Tuning a nanobody against odorant binding protein 20

The target is odorant binding protein 20: MFSLLVLGFLCGVSALTEEQQQIMESLHAECISQTGATEDMIVNARNGDFSEDNKLKCYMKCVFEELGVLDDDGKVDIDGILAMLPDEYKDVATTVFNKCGTQAGTDVCDAIFQTHKCYYAANSEHYFLP

The starting nanobody, numbered sequentially along the chain, is: QVQLQESGGGLVQPGGSLRLSCAASGTDISLRVMGWYRQAPGKERELVASIFSKDGTVYAESVEGRFTISRDNVKNTLYLQMNSLKPEDTAMYYCRDLNTGSWGQGTQVTVSS

Every structure and outcome here comes from computational prediction, not from an assay.

1. Q: What does S53→N + T100→N do? In the binder's CDR2, S53 hydrogen-bonds to the backbone of target E65 and E66, while T100 in CDR3 grazes target A83. A: Predicted affinity decreases sharply. N53 keeps the backbone-to-backbone bond with target E66 and rests against E66 and G68, but serine's side-chain bonds are gone, and N100 has no steady partner. Asparagine may be too bulky so near the target's backbone, though either swap could be responsible. The starting design remains the running best.

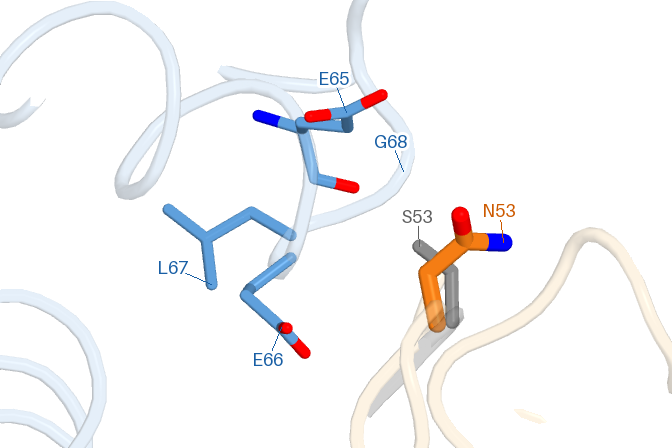
S53→N beside target E65, E66, L67 and G68, with the old side chain in gray, the new one in orange and target residues in blue. These views use one predicted model apiece and draw its polar contacts as dashes; the description keeps to bonds found in a majority of the models.

2. Q: How about F52→H + T100→S? The ring of F52, in CDR2, lies against target I23, S26, L27 and E66, and T100 only brushes target A83. A: The modelled interface deteriorates badly. H52 holds on to target L27 alone, while S100 behaves much like threonine. The smaller, more polar histidine is the likelier cause, since it seems to cover this partly greasy patch poorly.

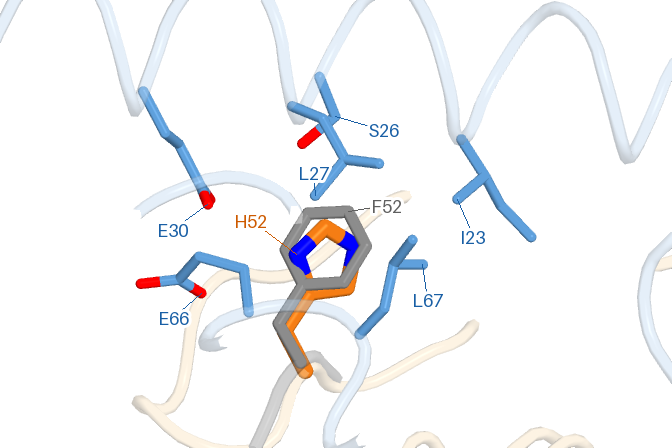
F52→H among target I23, S26, L27, E66 and L67.

3. Q: What happens with V33→G + D55→L + L98→D? V33 in CDR1 sits against target L67 and M84. D55 in CDR2 skims target E66, and L98 in CDR3 lightly meets target I23, A83 and M84. A: The modelled interaction gets much weaker. The nanobody can no longer be placed reliably, so its new contacts are unknown. Removing valine and bringing a charge up to a hydrophobic surface are both plausible costs, but the swaps cannot be separated.

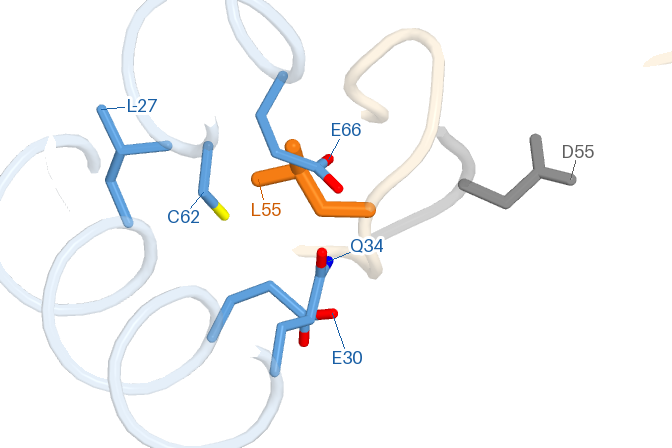
D55→L, overlaid on the earlier design's pose, near target L27, E30 and E66.

4. Q: And F52→M + N99→Y + T100→W? F52 covers the patch around target I23 and L27. N99 in CDR3 hydrogen-bonds to the backbone of target L67 and leans on M84, and T100 just reaches target A83. A: There is a large decrease in predicted affinity. Again the model finds no trustworthy arrangement for the pair. Two big rings may crowd CDR3 just as CDR2 loses its flat packing surface, though there are no contacts to confirm this.

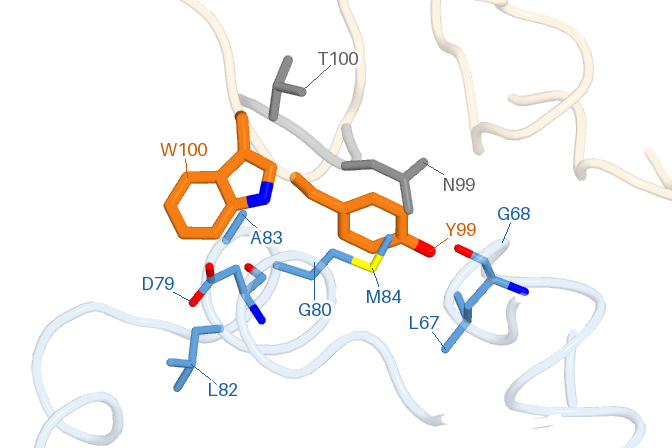
N99→Y + T100→W, overlaid on the earlier design's pose, near target L67, G68, A83 and M84.

5. Q: What comes of G101→D alone? This CDR3 glycine has no lasting contact with the target. A: The modelled interface improves greatly, and D101 joins the running best. The aspartate itself only grazes target A83. Elsewhere, binder L98 settles onto target M84, and binder S53 loses its side-chain bonds to the target's backbone. These contacts hardly explain so large a gain. One possibility is that replacing a flexible glycine steadies CDR3 in a useful shape.

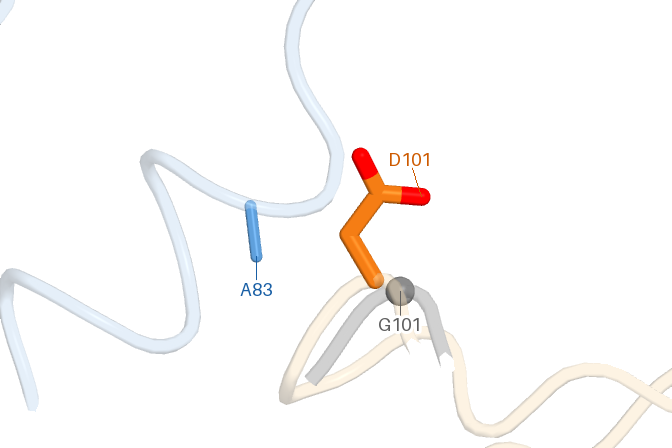
G101→D next to target A83.

6. Q: Where does S50→F + N99→Q lead? S50 in CDR2 has no regular partner, while N99 bonds to the backbone of target L67 and touches M84. A: Predicted affinity decreases steeply. F50 reaches target I23. Q99 still touches target M84, but its hydrogen bond moves to the backbone of G68, and binder L98 comes away from M84. Glutamine's extra carbon may push the loop out of position, although the added ring could also be at fault.

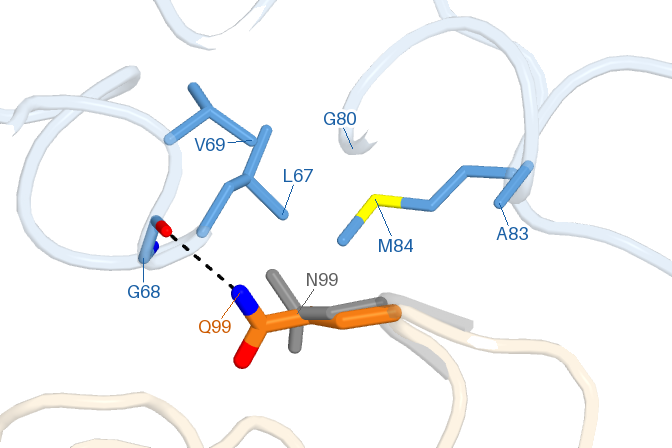
N99→Q with target L67, G68, V69 and M84.

7. Q: What is the effect of L31→K + S53→A + G56→L? L31 in CDR1 brushes target G68, S53 pairs backbone to backbone with target E66, and G56 in CDR2 only skims that glutamate. A: The modelled interaction gets stronger, so all three swaps are carried forward. L56 now lies across target S26, L27 and E30, while binder F52 gives up S26. A53 keeps the backbone bond and nestles against target E66, and K31 stays peripheral. Leucine filling space along the target's helix is the most visible explanation, but this step does not isolate it.

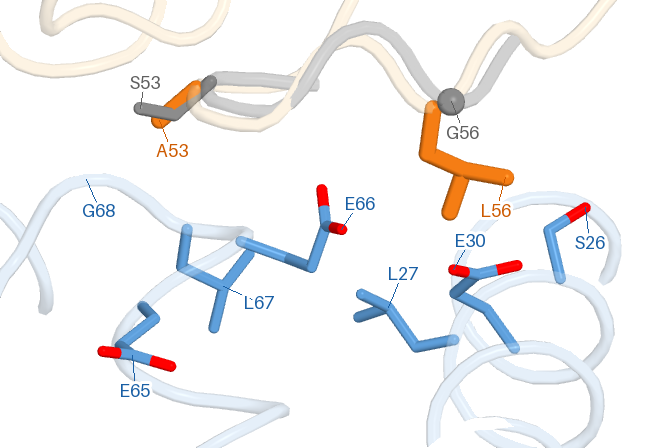
S53→A + G56→L against target S26, L27, E30 and E66.

8. Q: How does K31→R + V33→T + D101→N fare? V33 rests on target L67 and M84, while K31 and D101 graze target G68 and A83, respectively. A: The modelled interface deteriorates. That is despite new salt bridges from binder R31 to target D72 and from binder K54 to target E65, and closer contact between N101 and target A83. T33 trades valine's hydrophobic packing for a hydrogen bond to the backbone of target L67. The polar gains may not repay that loss, or removing the charge at binder position 101 may matter.

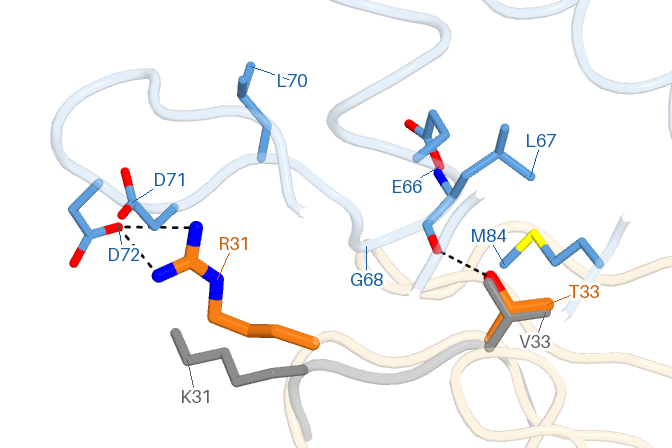
V33→T + K31→R near target L67, G68, D72 and M84.

9. Q: What about L56→F + V58→D + L98→D? L56 spans target S26, L27 and E30, V58 in CDR2 lightly meets target Q22 and S26, and L98 sits on target M84. A: The modelled interaction gets far weaker. The nanobody shifts, putting F56 on target I23, D58 near target A83, and D98 close to the like charge of target D77. Binder Y37 loses its hydrogen bond to target E19, binder R96 loses its salt bridge to the same residue, and N99 leaves target M84. The added negative charges probably suit this acidic, partly hydrophobic face poorly.

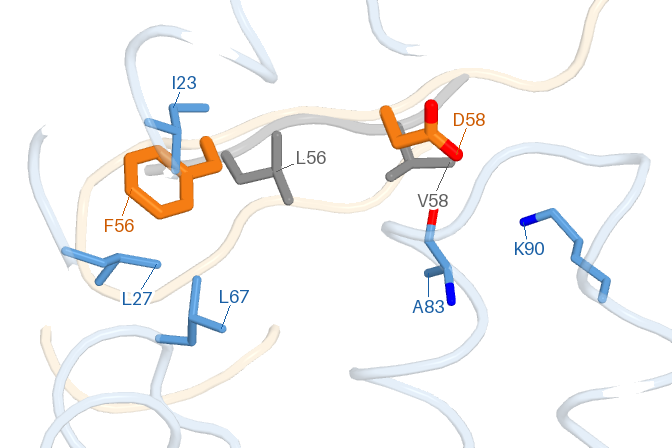
L56→F + V58→D, with the old binder overlaid on the new pose, near target I23, L27, L67 and A83.

10. Q: What does K54→Y do by itself? K54 in CDR2 lies along target E65 and E66 and makes a backbone hydrogen bond to E66. A: Predicted affinity decreases. Tyrosine still touches both glutamates, but the backbone bond disappears. A flexible, positive side chain likely fits this acidic spot more comfortably than a stiff, neutral ring.

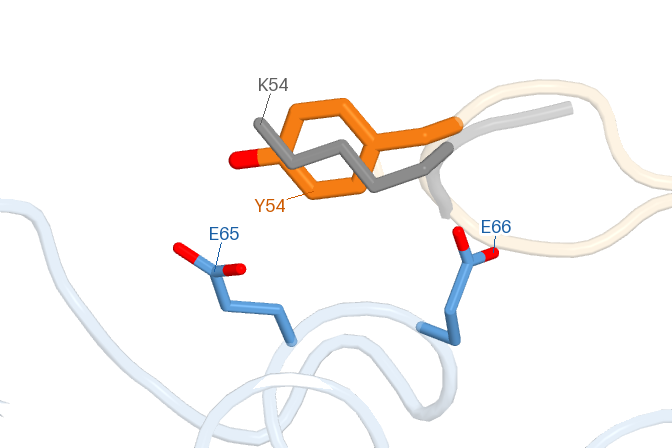
K54→Y beside target E65 and E66.

11. Q: And I29→V? This CDR1 isoleucine makes no steady contact with the target. A: Predicted affinity is essentially unchanged, and the running best keeps I29. Valine finds no partner either, so trimming a carbon here presumably leaves the interface undisturbed.

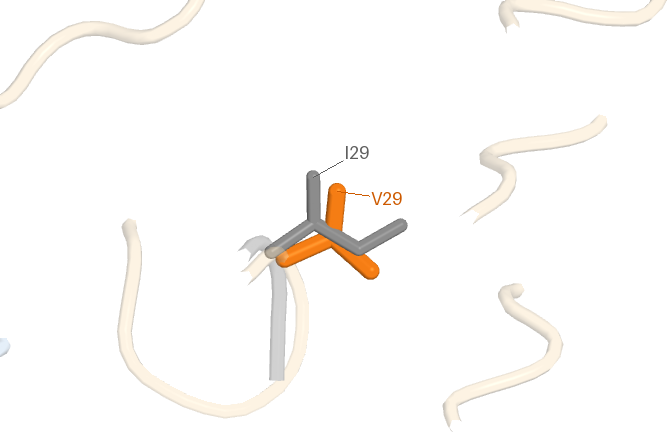
I29→V, with no target residue close enough to draw.

12. Q: What follows from V58→Y? The valine only just reaches target Q22 and S26. A: The modelled interface holds about level, and the swap is not kept. Y58 lies against target Q22 and hydrogen-bonds to it, and binder F52 regains target S26. The added contacts bring no clear benefit, perhaps because such a hydrogen bond merely replaces one with water.

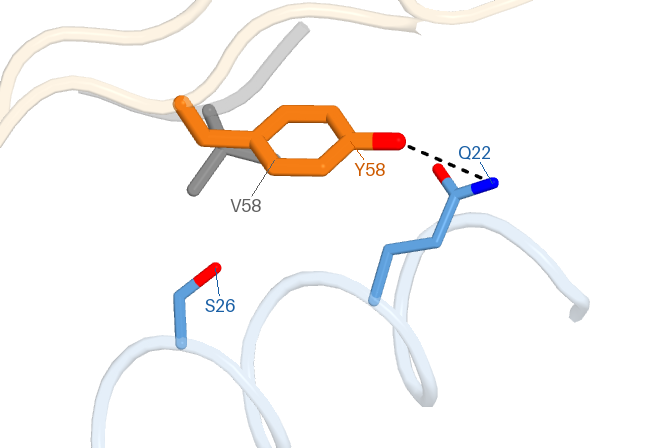
V58→Y next to target Q22 and S26.

13. Q: How does L56→F + L98→D + T100→E turn out? L56 covers target S26, L27 and E30, L98 leans on target M84, and T100 skims target A83. A: The modelled interaction gets weaker. F56 loses target L27, D98 only brushes the hydrophobic patch, and E100 stays marginal. Binder K31 gains a salt bridge to target D72 and binder V58 meets target S26, but the bonds from binder Y37 and R96 to target E19 break. Step 9 shares that loss along with L56→F and L98→D, which casts suspicion on those swaps without separating them.

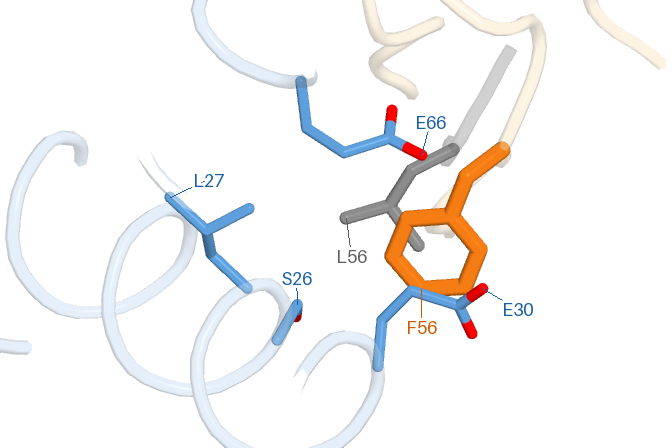
L56→F with target S26, L27, E30 and E66.

14. Q: What happens with L56→G + R96→T + L98→V? L56 lies on the target helix around L27, R96 in CDR3 forms the salt bridge with target E19, and L98 touches target M84. A: The modelled interface deteriorates severely. G56 merely skims target E66 and T96 has no stable contact, whereas V98 still reaches M84. Losing the charge pair and the leucine's packing together is the likely cause, in unknown proportions.

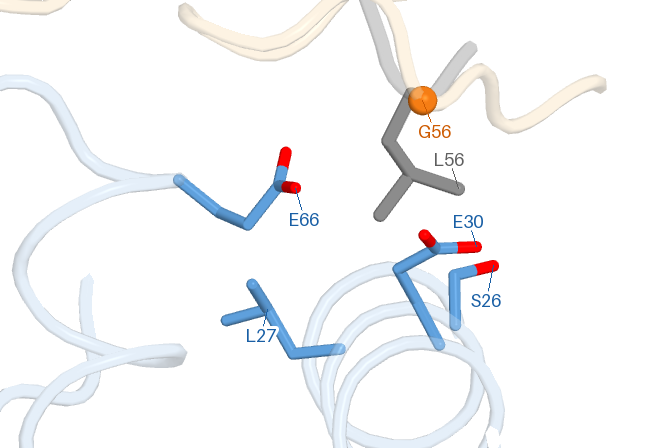
L56→G near target S26, L27, E30 and E66.

15. Q: What is the effect of Y59→V? This CDR2 tyrosine has only a glancing contact with target Q22. A: The modelled interaction stays about as strong, and Y59 remains. Valine makes the same faint contact, which suggests that the ring contributes little to the interface.

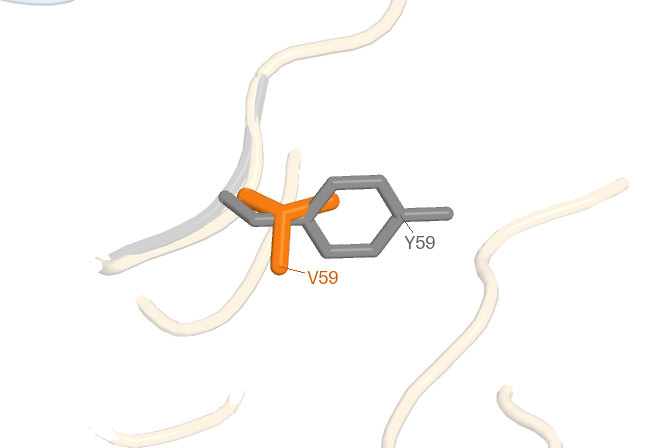
Y59→V, with no target residue within drawing range.

16. Q: How about K54→R + N99→S + T100→F? K54 lies along target E65 and E66, N99 engages the target's L67 backbone and M84, and T100 grazes target A83. A: Predicted affinity decreases by a wide margin. R54 adds a salt bridge to target E65, and F100 remains at the fringe. S99, however, loses asparagine's hydrogen bond and packing, and binder L98 slips off target M84. Serine may be too short where glutamine was too long, although neither is tested alone.

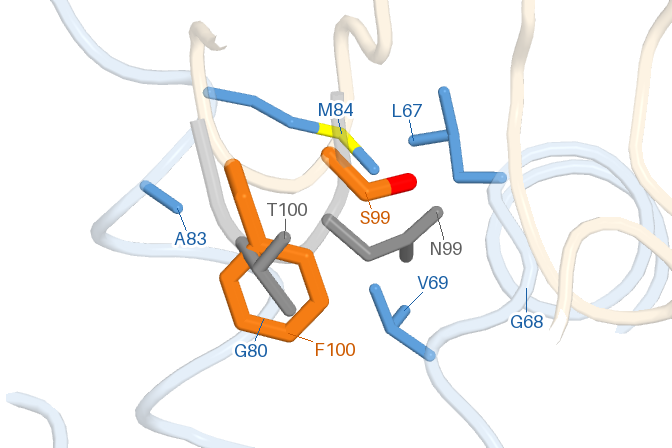
N99→S + T100→F among target L67, G80, A83 and M84.

17. Q: What comes of Y59→N? The tyrosine, as before, just brushes target Q22. A: Little changes in the modelled interface, so the running best stands. Asparagine touches Q22 just as lightly. With aromatic, branched and polar residues faring alike, this side chain appears to matter little.

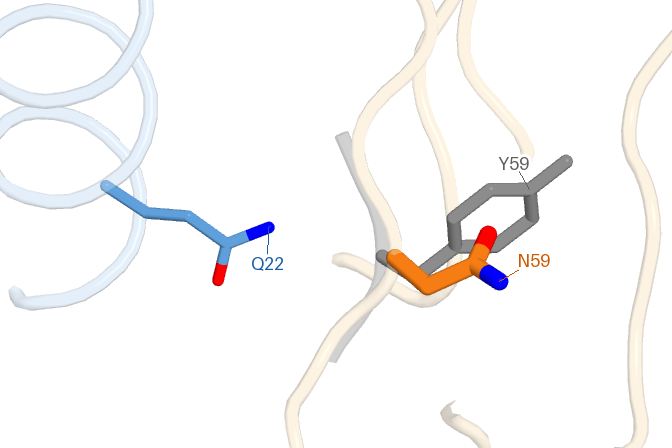
Y59→N beside target Q22.

18. Q: What does T57→I + V58→I do? T57 in CDR2 has no steady partner, and V58 lightly meets target Q22 and S26. A: Predicted affinity increases, and both swaps enter the running best. I58 fits against target Q22 and I23, while I57 makes no lasting contact. Backbone hydrogen bonds also appear from binder L56 to target E66 and from binder Y59 to target Q22. The slightly longer side chain at 58 may seat CDR2 more snugly, though I57 could help by shaping the strand.

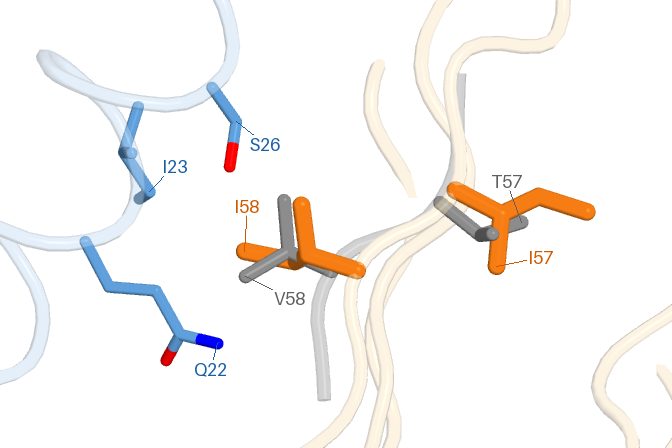
T57→I + V58→I with target Q22, I23 and S26.

The best design overall carries L31→K + S53→A + G56→L + T57→I + V58→I + G101→D. Its interface is modelled with confidence, and its predicted affinity is far higher than that of the starting nanobody.

Its sequence is: QVQLQESGGGLVQPGGSLRLSCAASGTDISKRVMGWYRQAPGKERELVASIFAKDLIIYAESVEGRFTISRDNVKNTLYLQMNSLKPEDTAMYYCRDLNTDSWGQGTQVTVSS

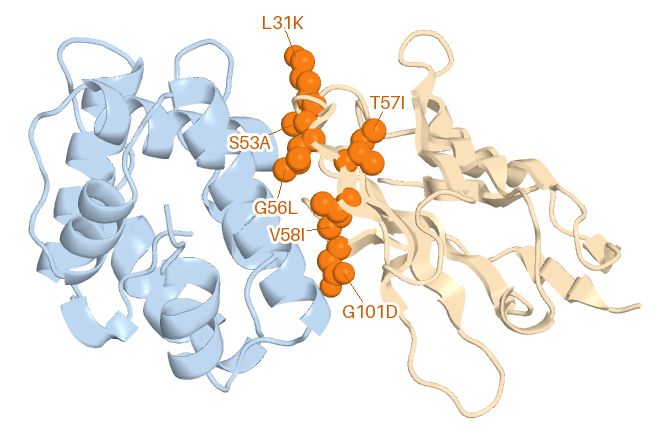
The whole final complex, with the target in pale blue, the binder in pale orange and the side chains that differ from the start as orange spheres.

So what does this target want from a binder? The predictions favor hydrophobic cover for target I23, L27, L67 and M84. In CDR2, that means an aromatic F52 with aliphatic L56 and I58 along the target's helix. Binder V33 covers target L67 and M84, and L98 joins it on M84. Aspartate is strongly favored over glycine at binder position 101, possibly through its effect on loop shape.

Around that core, the predictions favor well-placed polar groups. Binder R96 and framework Y37 hold target E19, with framework L47 packed alongside. A small residue at binder position 53 and lysine at 54 suit the backbone bonding to target E66, and binder N99 seems the right length to reach the backbone of target L67 and G68. Binder positions 29 and 59 tolerate the swaps tried.

The predictions disfavor a tyrosine at binder position 54. With less certainty, because these swaps came in groups, they also disfavor aspartate at 58 or 98 and the replacements tried for V33, F52, L56, R96 and N99. Extra salt bridges at the rim do not rescue the modelled designs that give up central contacts.